# Nanobody mutations against RecX

The target is the regulatory protein RecX from Pasteurellaceae.

Target sequence: MSGKNWQSDRRFTENYLHYRSQKGYGLNRIKQELFQLKGISSEIVEDVLAEMDIDWFEIAHSVLRKKFPHYAQEQDFKMKQKIWRYMLSHGFQSEEFADLVGSGENEFY

Starting nanobody, numbered sequentially along the chain: QVQLQESGGGLVQPGGSLRLSCAASGDTSSIYLVGWYRQAPGHQRELVAVKPDDGGAVYTESVKGRFTISRDNARKMVYLQMNSLKPEDTAVYYCNAMTRPSDGSYLQTDRYWGQGTQVTVSS

This is the structural model for those sequences.
Amino acid sequence: MSGKNWQSDRRFTENYLHYRSQKGYGLNRIKQELFQLKGISSEIVEDVLAEMDIDWFEIAHSVLRKKFPHYAQEQDFKMKQKIWRYMLSHGFQSEEFADLVGSGENEFY
Amino acid sequence: QVQLQESGGGLVQPGGSLRLSCAASGDTSSIYLVGWYRQAPGHQRELVAVKPDDGGAVYTESVKGRFTISRDNARKMVYLQMNSLKPEDTAVYYCNAMTRPSDGSYLQTDRYWGQGTQVTVSS
């Protein structure tokens, strides 16, 4: 009863992770979507993810280059906050992009 | 908000086909995920198919290869083409949409449901 069609849920999760990550969404967002869609737990997502080869740092970097092509030279605090908000809301963790964008959420203090 | 209205359900023989339609109205430009769910008597509502606005569709295993979700943004329609129907596909089918704020944030999402349309596959 519990875990019914768990093989189907794992295959759905694998396909969803693949397609959404390729579209530039980070793991936190994808977990939220999977839970809302089918009630798939974070534990199941992590188990499926362990069988996959997704480079979240490369995905975050690619999103930055595409959406904010001048991110490395950005000096305006409001624009940096916009970049941070965008990346976090798309499911990326701060360690995946903070060094690329700088300040705001940085650990300098 | 968003209002959803399904149509196209009915009685069909095994092996037959139906095309469900879902008309969306209201603030449809904010929709980022559309999907179809179904609920048979005595069962929990289950996801059938989901289609993000910027990605490929993903299907539950039992309908893969038989059902196709699609979206027509110009007509504000979501479709579910159901082929090779089986008695176990008998259920009330619900259209679902999830929306995002215009600023691109996904932290605040709302879900909207249609009233459902009955599909009956009788042997």
């Amino acid at each position: 009863m519990s875990g019914k069609n768990w093989q189907s849920d794992r295959r759905f999760t694998e396909n969803y992770l693949h397609y959404r990550s390729q579209k530039g969404y980070g793991l936190n967002r994808i977990k939220q979507e999977l839970f809302q869609l089918k009630g798939i737990s974070s534990e199941i997502v992590e188990d499926v993810l362990a069988e996959m080869d997704i480079d979240w740092f490369e995905i975050a970097h690619s999103v930055l280059r595409k959406k904010f092509p001048h991110y490395a030279q950005e000096q305006d605090f409001k624009m940096k906050q916009k970049i941070w908000r965008y990346m976090l809301s798309h499911g990326f963790q701060s360690e995946e992009f903070a060094d690329l964008v700088g300040s705001g959420e940085n650990e300098f203090y | 908000q968003v209002q959803l209205q399904e149509s196209g359900g009915g009685l069909v023989q095994p092996g037959g086909s139906l095309r469900l339609s879902c008309a969306a109205s209201g603030d449809t430009s904010s929709i980022y995920l559309v999907g179809w769910y179904r609920q048979a008597p005595g069962h929990q509502r289950e996801l059938v198919a989901v289609k993000p606005d910027d990605g490929g569709a993903v299907y539950t295993e039992s309908v893969k290869g038989r059902f196709t979700i699609s979206r027509d943004n110009a007509r504000k329609m979501v479709y579910l083409q159901m082929n090779s129907l089986k008695p176990e596909d008998t259920a009330v089918y619900y259209c679902n949409a999830m929306t995002r704020p215009s600023d691109g944030s996904y932290l605040q999402t709302d879900r909207y449901w249609g009233q459902g349309t009955q599909v009956t596959v009788s042997s």

All structures and binding effects here are computed, and none comes from an experiment.

## p.Asp54Trp

Problem: How does p.Asp54Trp, in the binder's CDR2, compare with the starting design?

Solution: It is predicted to impair binding. Neither design settles into a reliable pose, so contacts cannot explain the difference. The starting design remains the parent, the best design so far and the basis of the next variant.

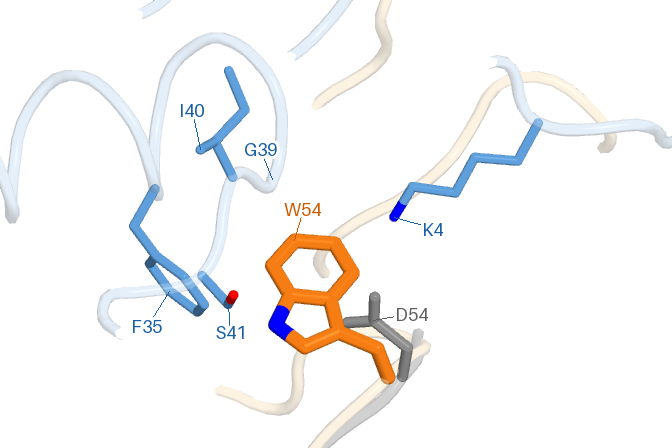
The p.Asp54Trp site near target Lys4, Phe35 and Ile40, with the old binder laid onto the new pose, the old side chain gray, the new one orange and target residues blue. The close-ups each come from a single predicted structure, whose polar contacts are dashed; some don't hold up in repeat predictions, and the text doesn't count them.

## p.Leu33Ile

Problem: What follows from p.Leu33Ile, which moves a side-chain branch in the binder's CDR1?

Solution: This mutation is predicted to improve binding and is carried forward. A credible pose emerges, with Ile33 resting against the target's helical Glu33 and Leu37. Branching nearer the backbone may suit this patch, though the uncertain earlier pose prevents a direct comparison.

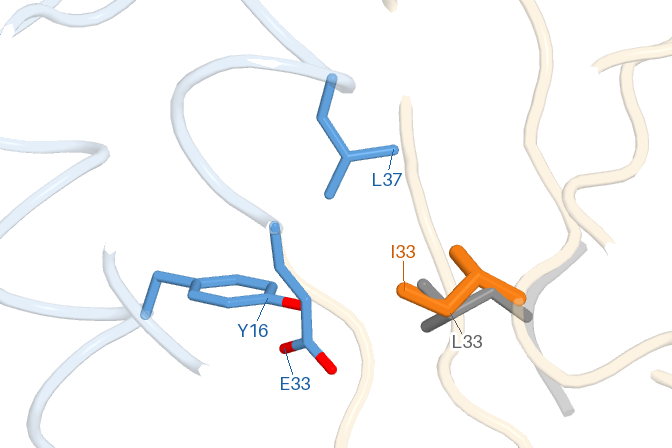
The p.Leu33Ile site with target Tyr16, Glu33 and Leu37.

## p.Tyr32Lys

Problem: What happens when p.Tyr32Lys puts a positive charge in the binder's CDR1?

Solution: The charged variant is predicted to impair binding, so the parent stays. Binder Tyr32 lies against target Glu33, whereas lysine finds no lasting partner, despite its opposite charge. Binder Tyr106 also loses target Gln32. The ring probably offers a steadier surface than a flexible chain does.

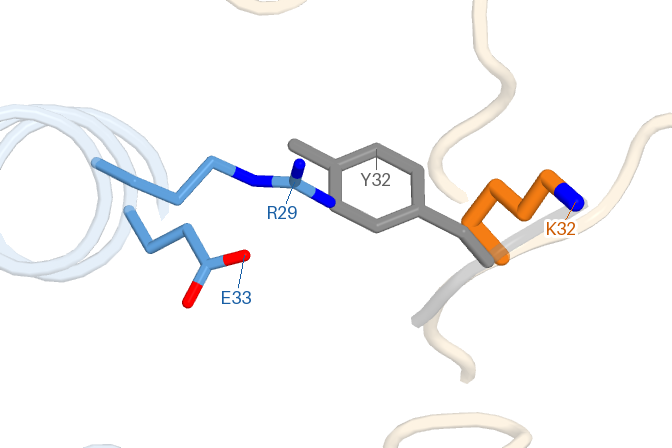
The p.Tyr32Lys site with target Arg29 and Glu33.

## p.Asp54Asn

Problem: How does the binder respond to p.Asp54Asn, an acid-to-amide change in CDR2?

Solution: The change is predicted to impair binding greatly and is dropped. In the parent, Asp54 forms a salt bridge with target Arg20, and both touches and hydrogen-bonds to the target's loop residue Tyr25. With asparagine, the pose becomes unreliable. Since the shape is nearly unchanged, the lost negative charge is the likely cause.

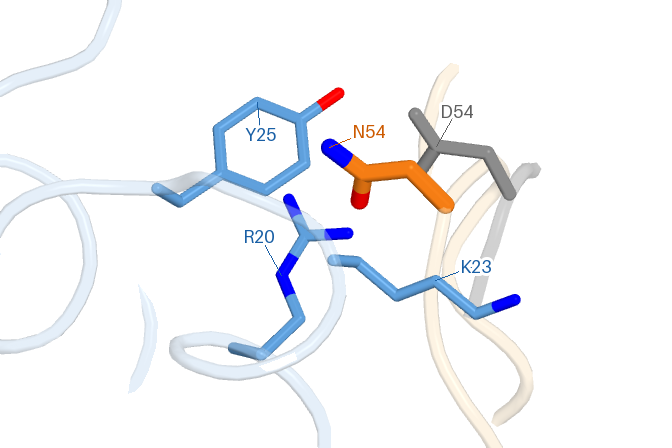
The p.Asp54Asn variant laid onto the parent's pose, with target Arg20, Lys23 and Tyr25.

## p.Pro52Glu

Problem: What is the effect of adding an acid to the binder's CDR2 through p.Pro52Glu?

Solution: It is predicted to impair binding, and proline stays. Pro52 sits against target Arg20, but with glutamate the complex has no dependable arrangement. A neighboring arginine does not guarantee a salt bridge, and this position may prefer a nonpolar side chain.

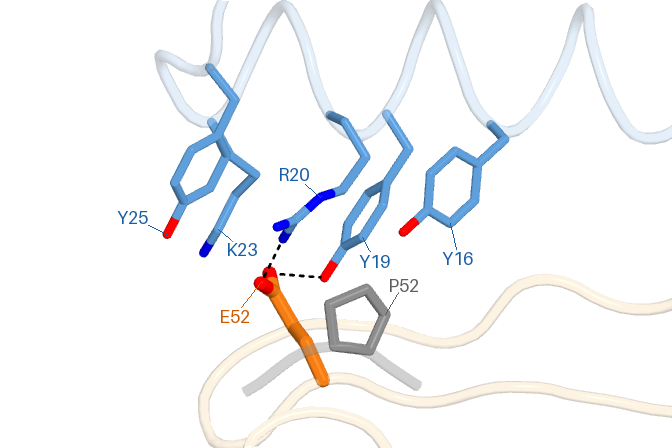
The p.Pro52Glu site with target Tyr16, Tyr19, Arg20, Lys23 and Tyr25.

## p.Ile33Arg, p.Met98Ile, p.Leu107Gln and p.Arg111Gln

Problem: How does the binder fare with p.Ile33Arg in CDR1 plus p.Met98Ile, p.Leu107Gln and p.Arg111Gln in CDR3?

Solution: Together they are predicted to impair binding severely, and none is kept. In the parent, Ile33 meets target Glu33 and Leu37, Met98 covers Gln36 and Leu37, Leu107 touches Gln32, and Arg111 hydrogen-bonds to the Gln36 backbone. The variant has no trustworthy pose. Disturbing so much packing along this helical surface is a plausible cause, but no single mutation can be blamed.

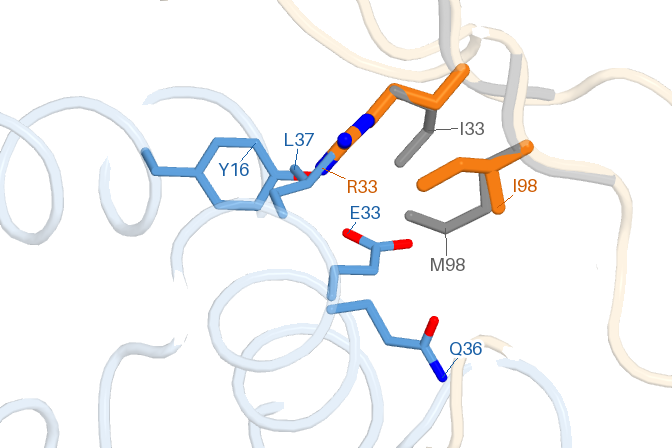
The p.Ile33Arg and p.Met98Ile sites laid onto the parent's pose, with target Tyr16, Glu33, Gln36 and Leu37.

## p.Gly104Leu

Problem: What does p.Gly104Leu do by adding a side chain to the binder's CDR3?

Solution: Predicted binding is essentially unchanged, so the parent stands. Gly104 only grazes target Ser89, while leucine leans on target Arg85. The new contact may be too peripheral to matter.

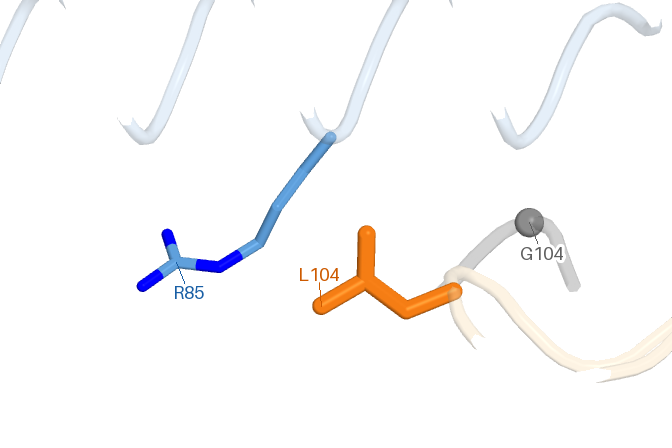
The p.Gly104Leu site with target Arg85, the old binder laid onto the new pose.

## p.Thr109Ser

Problem: What comes of removing a methyl group from the binder's CDR3 with p.Thr109Ser?

Solution: The mutation is predicted to leave binding about the same and is not adopted. Thr109 hydrogen-bonds to target Gln36, which serine merely brushes. That bond apparently contributes little on its own.

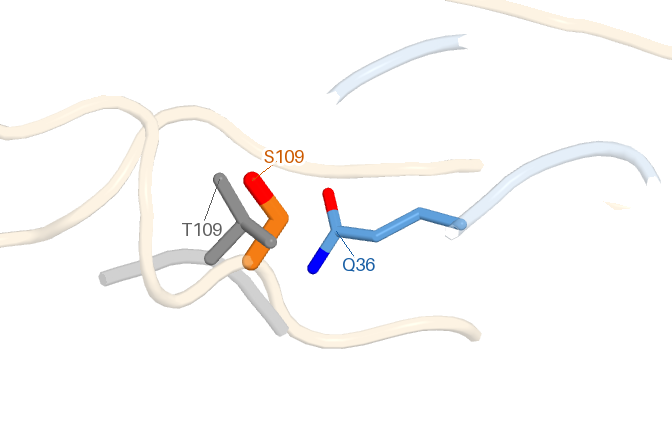
The p.Thr109Ser site with target Gln36.

## p.Val58Thr

Problem: How does p.Val58Thr, which trades a methyl for a hydroxyl in the binder's CDR2, affect binding?

Solution: Threonine is predicted to impair binding, and valine is retained. Both contact the target's helical Phe12 and Tyr16, although in the variant binder Leu107 loses target Gln32. A hydroxyl probably suits this aromatic surface less well than a nonpolar group.

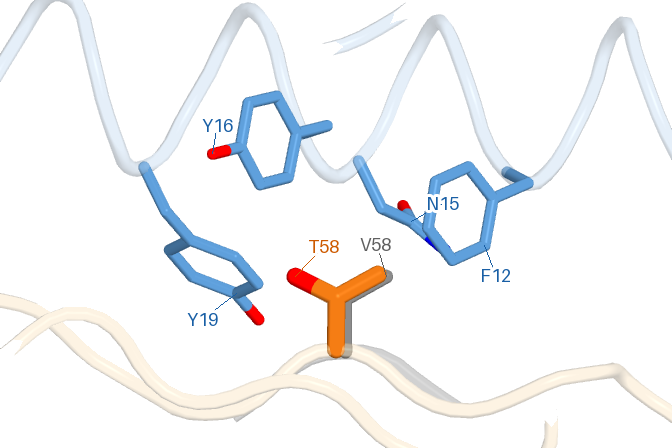
The p.Val58Thr site with target Phe12, Asn15, Tyr16 and Tyr19.

## p.Pro52Gln, p.Met98Asn, p.Arg100Glu and p.Tyr106Gln

Problem: What results from combining p.Pro52Gln in the binder's CDR2 with p.Met98Asn, p.Arg100Glu and p.Tyr106Gln in CDR3?

Solution: The set is predicted to impair binding sharply and is discarded. The parent's Pro52 touches target Arg20, its Met98 meets Gln36 and Leu37, and its Tyr106 nestles among Asn28, Arg29, Gln32, Ser89 and Gly91. Binder Arg100 lies near the like-charged target Arg29, so glutamate might seem helpful, yet no convincing pose survives. Lost packing may outweigh any relief of repulsion, though the effects cannot be separated.

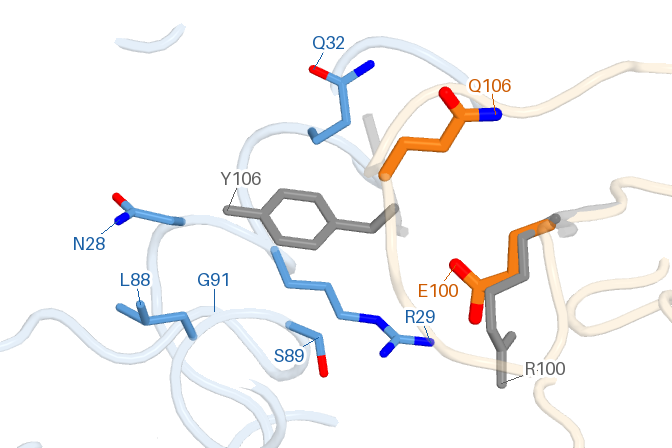
The p.Tyr106Gln and p.Arg100Glu sites laid onto the parent's pose, with target Asn28, Arg29, Gln32, Leu88, Ser89 and Gly91.

## p.Tyr32His, p.Asp54Gln, p.Arg100Lys and p.Leu107Asn

Problem: What happens when the binder takes p.Tyr32His, p.Asp54Gln, p.Arg100Lys and p.Leu107Asn, spread across its CDRs?

Solution: This variant is predicted to impair binding heavily, so the parent remains. The pose becomes uncertain after replacement of the residues that meet target Glu33 (Tyr32), Arg20 and Tyr25 (Asp54), and Gln32 (Leu107). Lysine also preserves the positive charge that sat near target Arg29. The result echoes p.Asp54Asn, but any of these mutations could contribute.

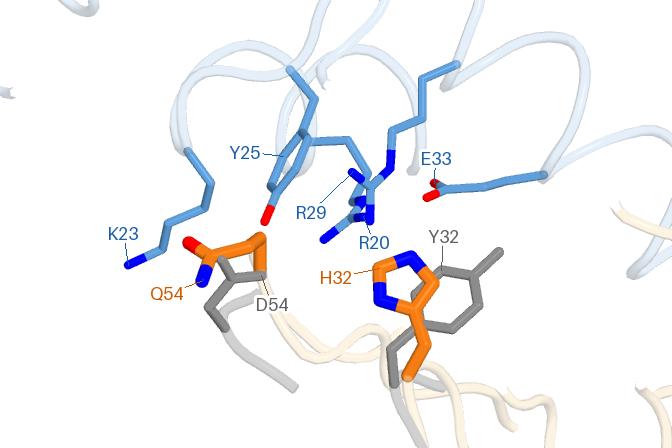
The p.Asp54Gln and p.Tyr32His sites laid onto the parent's pose, with target Arg20, Lys23, Tyr25, Arg29 and Glu33.

## p.Ile33Val

Problem: What does shortening a side chain in the binder's CDR1 with p.Ile33Val do?

Solution: It is predicted to impair binding, and isoleucine stays. The pose that sets Ile33 against target Glu33 and Leu37 is no longer secure. Valine has isoleucine's branching and leucine has its size, so this parent appears to need both features.

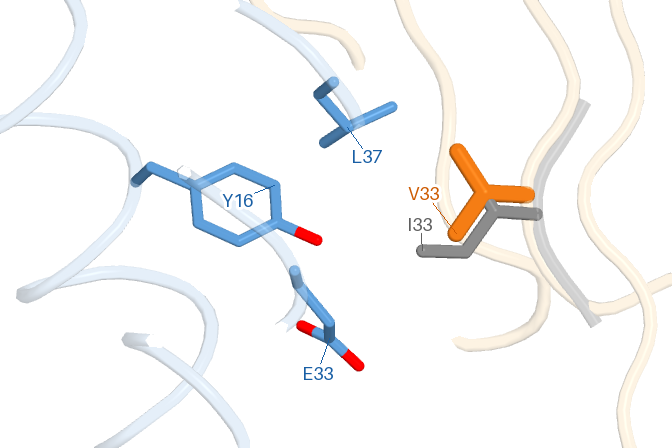
The p.Ile33Val site with target Tyr16, Glu33 and Leu37.

## p.Arg111Phe

Problem: How does an aromatic ring, introduced by p.Arg111Phe, fare in the binder's CDR3?

Solution: The ring is predicted to impair binding and is not kept. Arg111 donates a hydrogen bond to the backbone of target Gln36. Phenylalanine lies against target Gln36 and Leu37, but its side chain cannot make that bond, and the added packing seemingly fails to compensate.

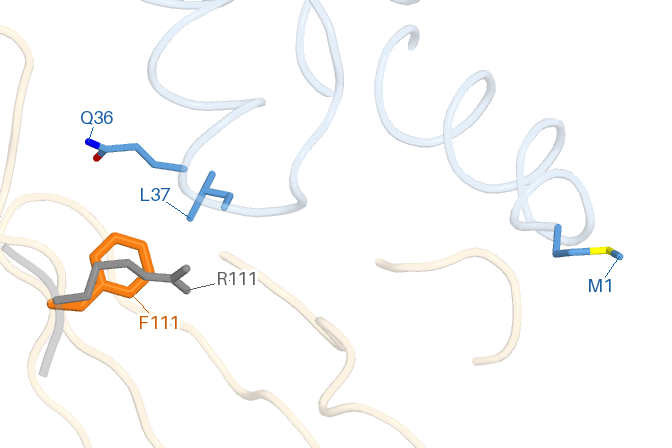
The p.Arg111Phe site with target Met1, Gln36 and Leu37.

## p.Pro52Leu

Problem: What is the effect of p.Pro52Leu in the binder's CDR2?

Solution: Leucine is predicted to improve binding greatly, and this variant becomes the parent. Where proline meets only target Arg20, leucine also reaches Tyr16 and Tyr19. Binder Asp53 gains salt bridges with target Arg20 and Arg29, and binder Asp54 gains a hydrogen bond to Tyr19. Meanwhile, binder Ile33 loses target Leu37 and binder Val50 loses Phe12.

A larger nonpolar side chain probably fills the space beside the tyrosines and helps seat the loop's acids. Merely removing proline is not enough, as p.Pro52Glu shows.

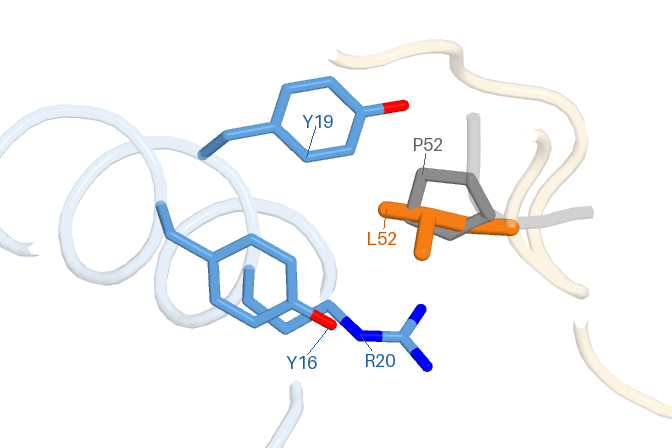
The p.Pro52Leu site with target Tyr16, Tyr19 and Arg20.

## p.Val58Phe

Problem: What follows when p.Val58Phe enlarges a side chain in the binder's CDR2?

Solution: The mutation is predicted to improve binding and is carried forward. Phe58 keeps valine's contacts with target Phe12 and Tyr16 and extends to Asn15 and Tyr19, although binder Tyr106 loses target Asn28. Taken with the threonine result, this suggests that the aromatic helix face favors a broad nonpolar partner.

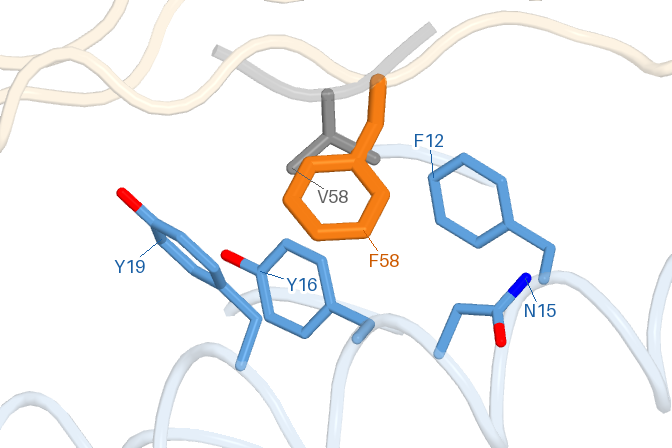
The p.Val58Phe site with target Phe12, Asn15, Tyr16 and Tyr19.

## p.Asp53Glu, p.Gly56Lys, p.Arg100Leu and p.Ser105Asp

Problem: How does the binder fare with p.Asp53Glu and p.Gly56Lys in CDR2 plus p.Arg100Leu and p.Ser105Asp in CDR3?

Solution: The combination is predicted to improve binding, and all its mutations are kept. Glu53 retains the salt bridge to target Arg20 and the hydrogen bond to Tyr25, but not the bridge to Arg29. Lys56 rests along target Tyr19, to which the glycine backbone hydrogen-bonds in the parent. Leu100 only skims target Arg29, with no positive charge to repel it. Ser105 lightly touches target Arg85 and Ser89, whereas Asp105 has no stable partner.

Elsewhere, binder Tyr106 regains target Asn28, while binder Asp54 loses its Arg20 salt bridge and its Lys23 contact. Reduced repulsion and packing against Tyr19 may explain the gain, but no variant isolates either.

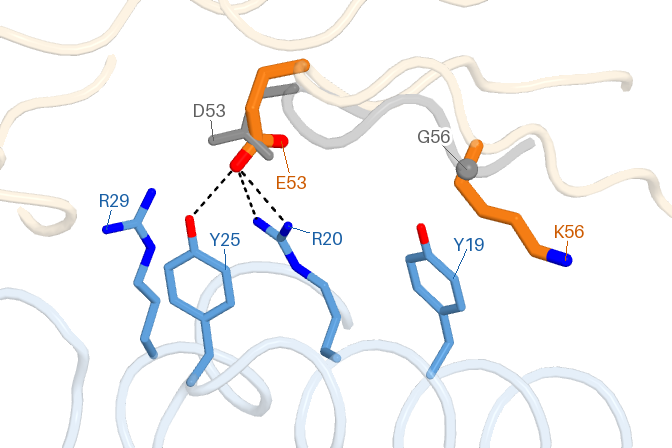
The p.Asp53Glu and p.Gly56Lys sites with target Tyr19, Arg20, Tyr25 and Arg29.

## The resulting design

The best design carries p.Leu33Ile, p.Pro52Leu, p.Asp53Glu, p.Gly56Lys, p.Val58Phe, p.Arg100Leu and p.Ser105Asp. It is predicted to bind far better than the starting nanobody, and its interface is modelled with confidence.

Final sequence: QVQLQESGGGLVQPGGSLRLSCAASGDTSSIYIVGWYRQAPGHQRELVAVKLEDGKAFYTESVKGRFTISRDNARKMVYLQMNSLKPEDTAVYYCNAMTLPSDGDYLQTDRYWGQGTQVTVSS

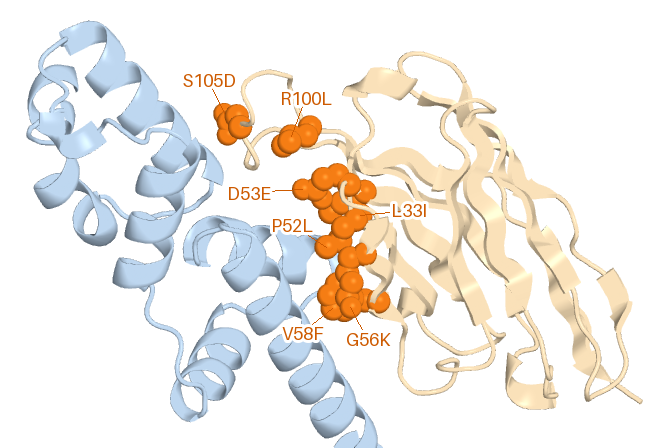
The whole final complex, with the target pale blue, the binder pale orange and side chains that differ from the start as orange spheres.

## What RecX wants from a binder

The predictions favor substantial nonpolar side chains against the target's helical Phe12, Tyr16 and Tyr19, best supplied here by binder Leu52 and Phe58. Beside them, they favor an acidic CDR2: binder Glu53 pairs with target Arg20 and Tyr25, while Asp54 hydrogen-bonds to Tyr19.

Around target Gln36 and Leu37, the modelled interface mixes packing from binder Val50 and Met98 with hydrogen bonds to the target backbone from Arg111 and framework Tyr37. Framework Leu47 meets target Phe12 and Lys38. In CDR3, the Tyr106 ring spans target Asn28, Arg29, Gln32, Ser89 and Gly91, with Leu107 alongside on Gln32, although neither binder residue is tested alone. Binder Tyr32 and Ile33 are preferred to the alternatives tried, though neither is among the final design's main contacts. Positions 104 and 109 appear more tolerant.

The predictions argue against an acid at binder position 52, a hydroxyl at 58, neutralizing Asp54, or exchanging Arg111's hydrogen bond for aromatic packing. More tentatively, they favor keeping positive charge away from target Arg29 and avoiding polar replacements for several packing residues at once.